# Designing a minibinder for a Pseudofrankia helix-turn-helix protein

The target is an HTH araC/xylS-type domain-containing protein from Pseudofrankia.

Target sequence: MRYLLSLRMQRARTLLRDQQTTVAATAAQVGYQSDVAFTAAFRRETGSTPGTYRRAAAPSRGGGGRSLAT

Starting binder: SPPGISVEMEFDPKTGRLVLVLRAPGLTEKELRDKRAKYAKAAIAELKKAKSPRERAETIEDLKAAMIDLMQRHIEAKAQ

Here is the predicted structure of the unmutated complex.
Amino acid sequence: MRYLLSLRMQRARTLLRDQQTTVAATAAQVGYQSDVAFTAAFRRETGSTPGTYRRAAAPSRGGGGRSLAT
Amino acid sequence: SPPGISVEMEFDPKTGRLVLVLRAPGLTEKELRDKRAKYAKAAIAELKKAKSPRERAETIEDLKAAMIDLMQRHIEAKAQ
């Protein structure tokens, strides 16, 4: 059970780094019917919400790809 | 928590009833009603999966944090 959850969350992180995949679409692709449930599970497993994670993975405009979680 | 955004949640495992109160000054009353309906359905489904009082308490905290974040993101999206 926890192994499968880890694989779903690994896949979720990959999709979120793509920037073309919305949080809602990511949730559906990894098997969640609810963005609330996905967000809760993702935060528990990774320490940040999917929206925060996706924003941190985005390159800044005109800058580098430096990510700062604050 | 973000300024003014809060979630109060109480779940009765005997009846399956949820009390959910959302506060978010950057959302309209209609937006809050729509979110409350959607969030309540999702929260009940997740809380029914909990197998112990400890697991249920953990689920409540995860759900509250998720709802706060989702409301904050909605507010931020409106501001862009």

All structures and effects on binding described here are computer predictions, not measurements.

## Around the target's Arg44 and Arg55

What happens if the starting binder, our first reference, changes glutamate 46 to glycine, aspartate 62 to asparagine, leucine 63 to arginine and glutamate 76 to methionine? Glu46 rests on target Ala37, Leu63 grazes target Val36 and Ala40, and Asp62 and Glu76 form salt bridges with target Arg44 and Arg55, respectively.

The mutant is a far poorer predicted binder and cannot be placed reliably. Removing acids while adding arginine probably suits this arginine-rich surface badly.

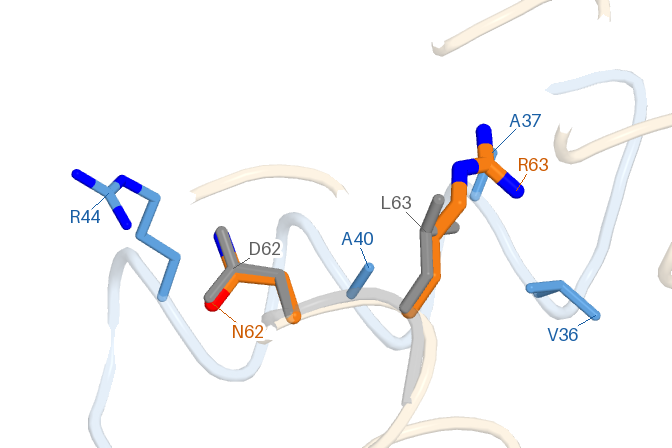
Aspartate 62 to asparagine and leucine 63 to arginine, overlaid on the reference pose near target Val36 and Arg44, with old side chains gray, new ones orange and target residues blue. These views use one predicted model apiece and draw its polar contacts as dashes; the description keeps to bonds found in a majority of the models.

What about glutamate 58 to methionine, aspartate 62 to asparagine, alanine 65 to leucine and glutamate 76 to leucine? Glu58 and Asp62 pair with target Arg44, Glu76 pairs with target Arg55, and Ala65 touches target Arg43.

This is a poorer predicted binder. Asn62 and Leu65 still touch the target, but the salt bridges vanish, which likely explains the decline.

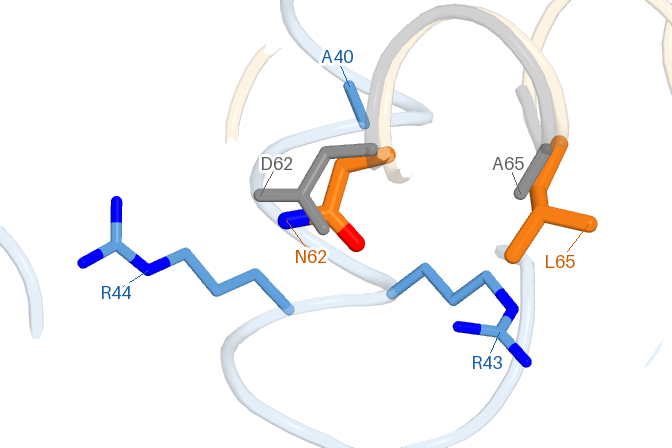
Aspartate 62 to asparagine and alanine 65 to leucine, beside target Ala40, Arg43 and Arg44.

How do glutamate 46 to arginine, leucine 63 to methionine, arginine 73 to isoleucine and glutamate 76 to glutamine fare? Arg73 hydrogen-bonds to target Thr52 but lies near target Arg55, a like charge and Glu76's partner. Glu46 and Leu63 face target Ala37 and Val36.

Predicted binding is about the same, so the reference stays. Arg46 bonds to target Ala37's backbone, while Met63 and Ile73 meet target Val36 and Val23. New packing may offset the lost salt bridge.

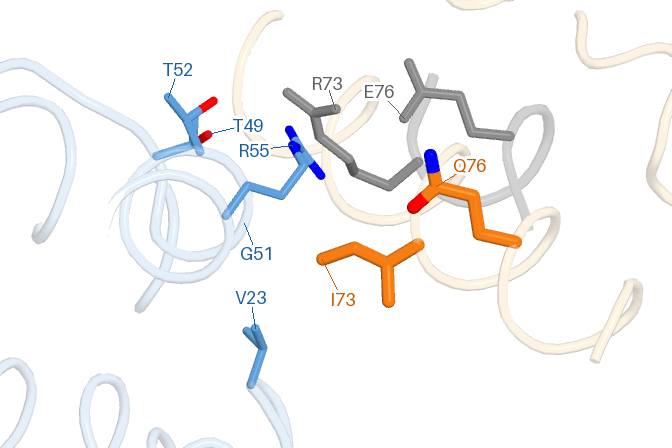
Arginine 73 to isoleucine and glutamate 76 to glutamine, near target Val23, Thr52 and Arg55.

## Around the target's Asp35, Val36 and Ala37

The binder's Lys38 pairs with target Asp35, while Met67, Leu70 and, marginally, Leu63 touch target Val36. What follows from changing lysine 38 to histidine, leucine 63 to isoleucine, methionine 67 to tryptophan and leucine 70 to alanine?

A far poorer predicted binder results, with no dependable placement. Alanine may leave a gap beside the valine, and tryptophan may crowd it.

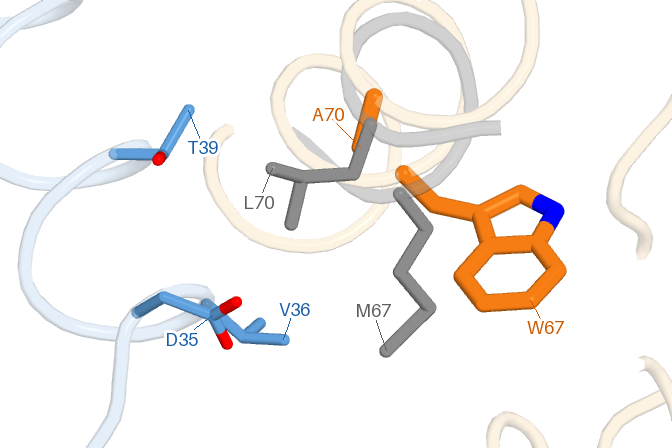
Leucine 70 to alanine and methionine 67 to tryptophan, overlaid on the reference pose near target Asp35, Val36 and Thr39.

What comes of glutamate 46 to methionine, glutamate 58 to proline, alanine 65 to tyrosine and leucine 70 to proline? In order, the old residues contact the target's Ala37, Arg44, Arg43 and Asp35–Val36 patch.

This mutant is also a far poorer predicted binder, its position uncertain. Both prolines fall in the binder's second helix and, lacking a backbone amide hydrogen, probably disrupt it.

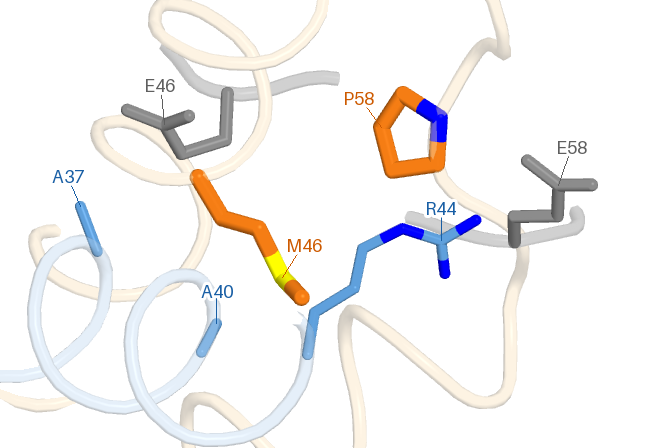
Glutamate 46 to methionine and glutamate 58 to proline, overlaid on the reference pose near target Ala37 and Arg44.

The binder's Tyr39 lies against target Val36, while Ala45 has no lasting contact. What if we change tyrosine 39 to phenylalanine and alanine 45 to lysine?

The result is a better predicted binder and becomes the reference. Phe39 stays on target Val36, and Lys45 makes no stable contact. The binder's Ala42 now reaches that valine, and Asp69 and Leu70 reach target Thr39, while Lys38 and Met67 lose their partners. This repacking may be the benefit, though neither edit can be credited alone.

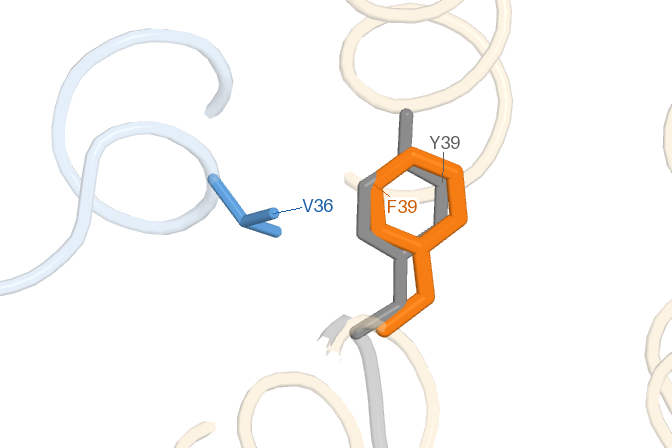
Tyrosine 39 to phenylalanine, beside target Val36.

## Along the target from Thr39 to Arg55

Neither Met71 nor Gln72 of the binder steadily touches the target. Does changing methionine 71 to leucine and glutamine 72 to glutamate matter?

It makes a poorer predicted binder. Glu72 gains a salt bridge with target Arg55 and Leu71 stays off the interface, so the contacts do not explain the loss.

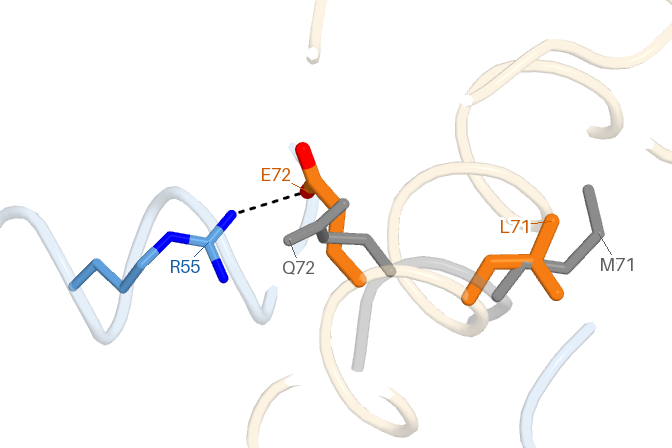
Glutamine 72 to glutamate and methionine 71 to leucine, with target Arg55.

What about glutamate 46 to isoleucine, alanine 65 to glutamate, aspartate 69 to glutamine and arginine 73 to leucine? Glu46 and Ala65 touch target Ala37 and Arg43, Asp69 hydrogen-bonds to target Thr49, and Arg73 now engages target Val23, Asp35 and Thr39.

The mutant is a far poorer predicted binder. All the new residues make contact, but Leu73 cannot keep arginine's polar bonds, and Asp62 and Leu70 lose packing against target Ala40 and Thr39. These losses may contribute.

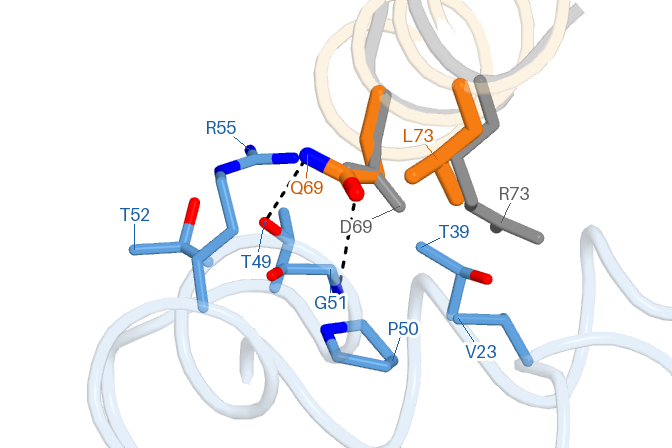
Aspartate 69 to glutamine and arginine 73 to leucine, near target Val23, Thr39, Thr49 and Gly51.

How does the binder respond to glutamate 46 to arginine, glutamate 55 to asparagine, glutamate 58 to aspartate and aspartate 69 to glutamate? Glu46 touches target Ala37, Glu55 skims target Arg44, Glu58 pairs with that arginine, and Asp69 meets target Thr39 and Thr49.

It becomes a far poorer predicted binder without a trustworthy placement. Positions 58 and 69 keep their charge, so side-chain length may matter, though the other edits also make the binder more positive.

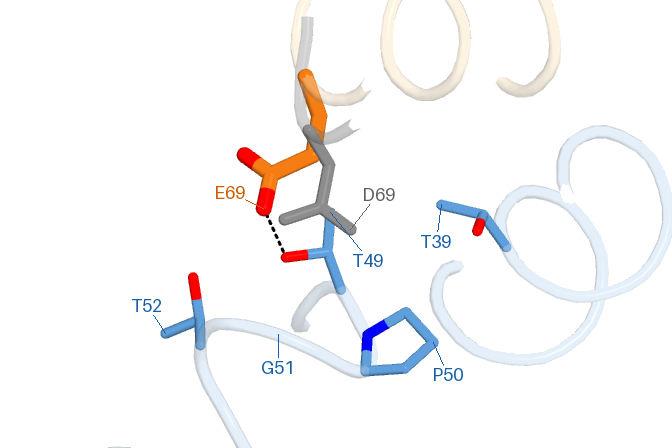
Aspartate 69 to glutamate, near target Thr39, Thr49 and Gly51.

The binder's Phe39 and Leu70 touch target Val36, while Ala65 and Glu76 meet target Arg43 and Arg55. What do phenylalanine 39 to alanine, alanine 65 to arginine, leucine 70 to asparagine and glutamate 76 to tyrosine do?

Together they give a far poorer predicted binder that docks nowhere convincingly. Lost hydrophobic cover and repulsion between arginines are plausible causes.

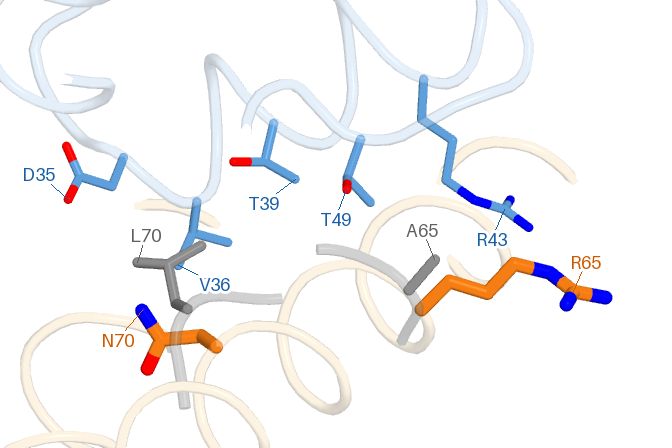
Leucine 70 to asparagine and alanine 65 to arginine, near target Val36, Thr39 and Arg43.

## The target's Val23, Arg43 and Arg54

What if we combine proline 25 to lysine, phenylalanine 39 to tyrosine, glutamine 72 to glutamate and arginine 73 to glutamate? Pro25, in a binder loop, and Gln72 lack steady contacts. Phe39 touches target Val36, and Arg73 pairs with target Asp35.

This is a better predicted binder and the new reference. Glu73 pairs with target Arg54 and hydrogen-bonds to target Val23's backbone, while Glu72 pairs with target Arg55. Tyr39 keeps the valine contact, and Lys38 regains target Asp35. Matching the adjacent arginines with acids probably helps, although Glu72 also appeared in a poorer mutant.

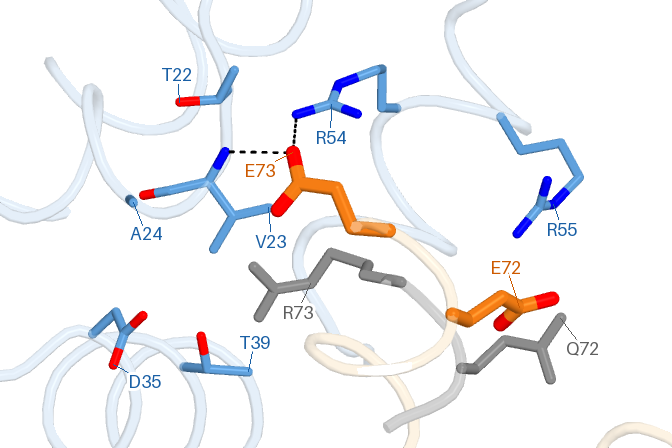
Arginine 73 to glutamate and glutamine 72 to glutamate, near target Val23, Arg54 and Arg55.

The binder's Asp62 now pairs with target Arg43 and Arg44, and Glu73 with target Arg54, while Gly16 and Lys45 have no steady partners. How do glycine 16 to histidine, lysine 45 to alanine, aspartate 62 to leucine and glutamate 73 to glutamine fare?

They yield a better predicted binder, which takes over as the reference. Leu62 lies against target Ala40, Arg43 and Arg44, while Gln73 touches target Gly51 and hydrogen-bonds to target Arg54. Arginine has a long hydrocarbon stem, and covering it may repay the lost salt bridges.

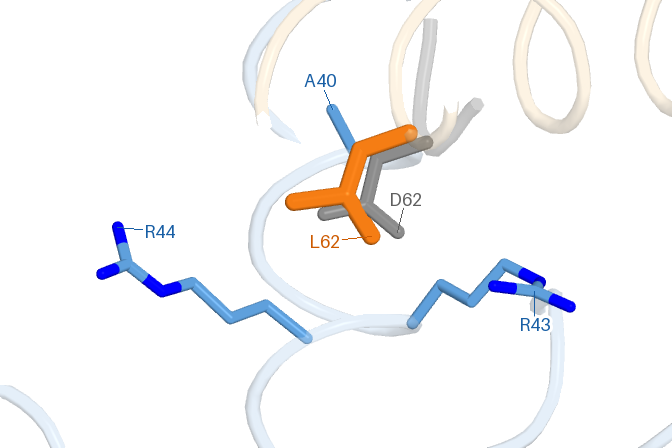
Aspartate 62 to leucine, beside target Ala40, Arg43 and Arg44.

What happens with glutamine 73 to tyrosine and glutamate 76 to alanine, where the old residues bond to target Arg54 and Arg55?

The mutant is a far poorer predicted binder. Tyr73 leans on target Val23 and Ala76 loses touch with the target, suggesting that at least one of the old polar links matters greatly.

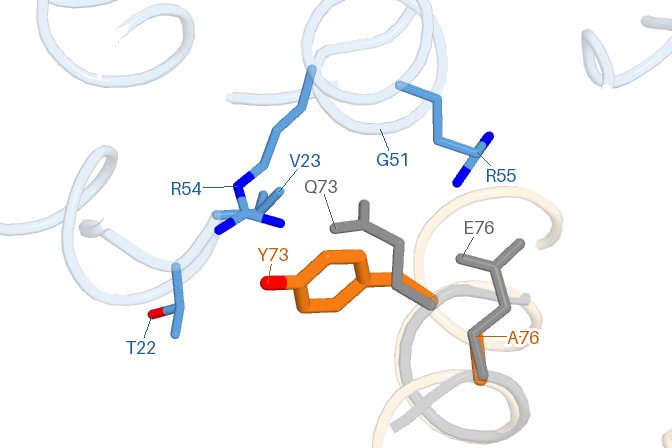
Glutamine 73 to tyrosine and glutamate 76 to alanine, near target Val23, Arg54 and Arg55.

What about arginine 36 to glutamate, glutamate 58 to glutamine, leucine 62 to aspartate and glutamate 72 to glutamine? The binder's Arg36 has no stable contact, Leu62 covers the patch around target Ala40, and Glu58 and Glu72 pair with target Arg44 and Arg55.

A poorer predicted binder emerges. Asp62 pairs with target Arg43, but both glutamines only brush the arginines, probably an unfavorable trade.

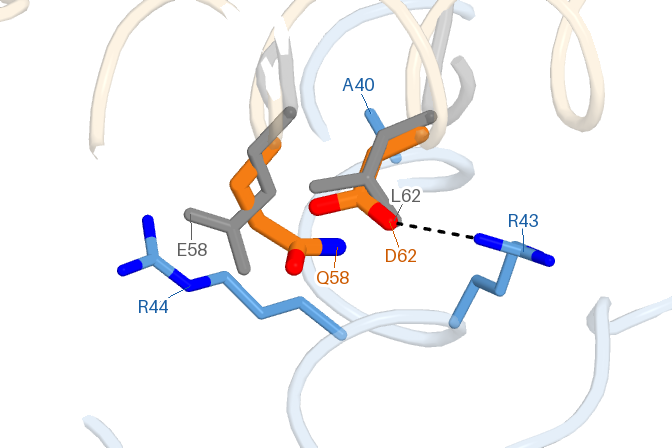
Leucine 62 to aspartate and glutamate 58 to glutamine, beside target Ala40, Arg43 and Arg44.

What follows from lysine 38 to asparagine, leucine 62 to tryptophan, alanine 65 to leucine and glutamine 73 to tyrosine? Lys38 and Gln73 bond to target Asp35 and Arg54, while Leu62 and Ala65 touch target Arg43.

This mutant is a far poorer predicted binder with no settled position. The bulkier side chains may crowd the interface just as polar links are removed.

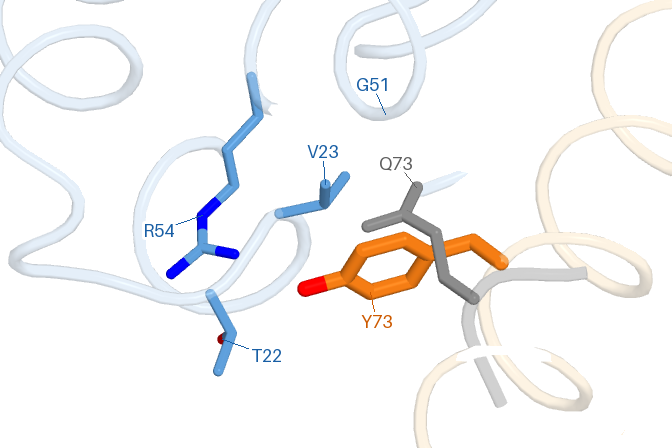
Glutamine 73 to tyrosine, near target Val23, Gly51 and Arg54.

With Leu62 against target Ala40, Arg43 and Arg44, and Gln73 bonded to target Arg54, what do leucine 62 to aspartate and glutamine 73 to glutamate do by themselves?

They make a poorer predicted binder, so the reference stands. Salt bridges return to all these arginines, but perhaps do not repay the cost of stripping water from the acids. The comparison favors Leu62 and Gln73 as a pair without separating them.

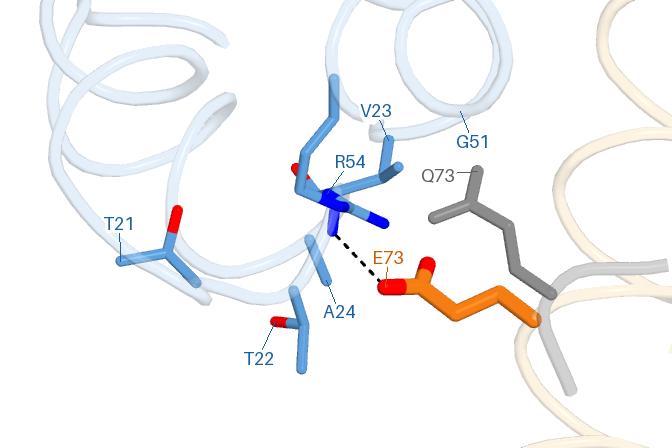
Glutamine 73 to glutamate, near target Thr22, Val23 and Arg54.

## What the target wants from a binder

The best design is the reference carrying Leu62 and Gln73, a far better predicted binder than the start. It also keeps His16, Lys25 and Glu72, while positions 39 and 45 are back to their original residues.

Final binder: SPPGISVEMEFDPKTHRLVLVLRAKGLTEKELRDKRAKYAKAAIAELKKAKSPRERAETIELLKAAMIDLMEQHIEAKAQ

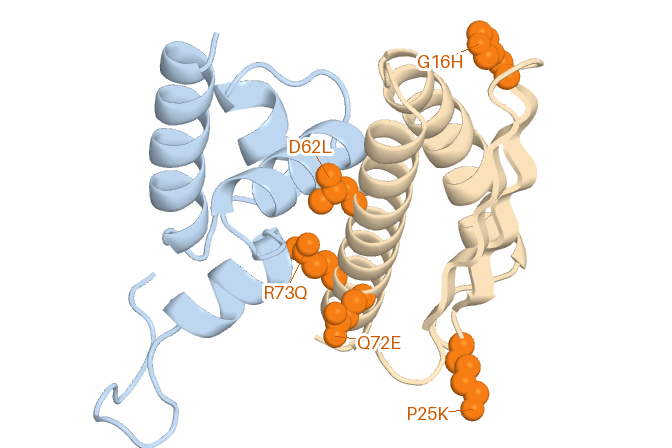
The final complex, with the target pale blue, the binder pale orange and side chains that differ from the start as orange spheres.

The predictions favor a largely nonpolar center. On the binder, an aromatic residue at 39, Ala42 and Leu70 cover target Val36, and Ala66 fits against target Thr39 and Ala40. Leu62 and the small Ala65 lie along target Arg43.

Around that center, they favor matched polar partners: Lys38 for target Asp35, Glu58 for target Arg44, and Glu72 and Glu76 for target Arg55. Asp69 hydrogen-bonds to the target's Thr49 and Gly51 backbone, and Gln73 to target Arg54. More salt bridges are not always better, since leucine and glutamine at 62 and 73 together outperform acids.

The warnings come from combined edits and so are less certain. The predictions disfavor stripping several outer acids, putting prolines in the second helix, shrinking the side chains around target Val36, and crowding the center with bulky or positively charged residues.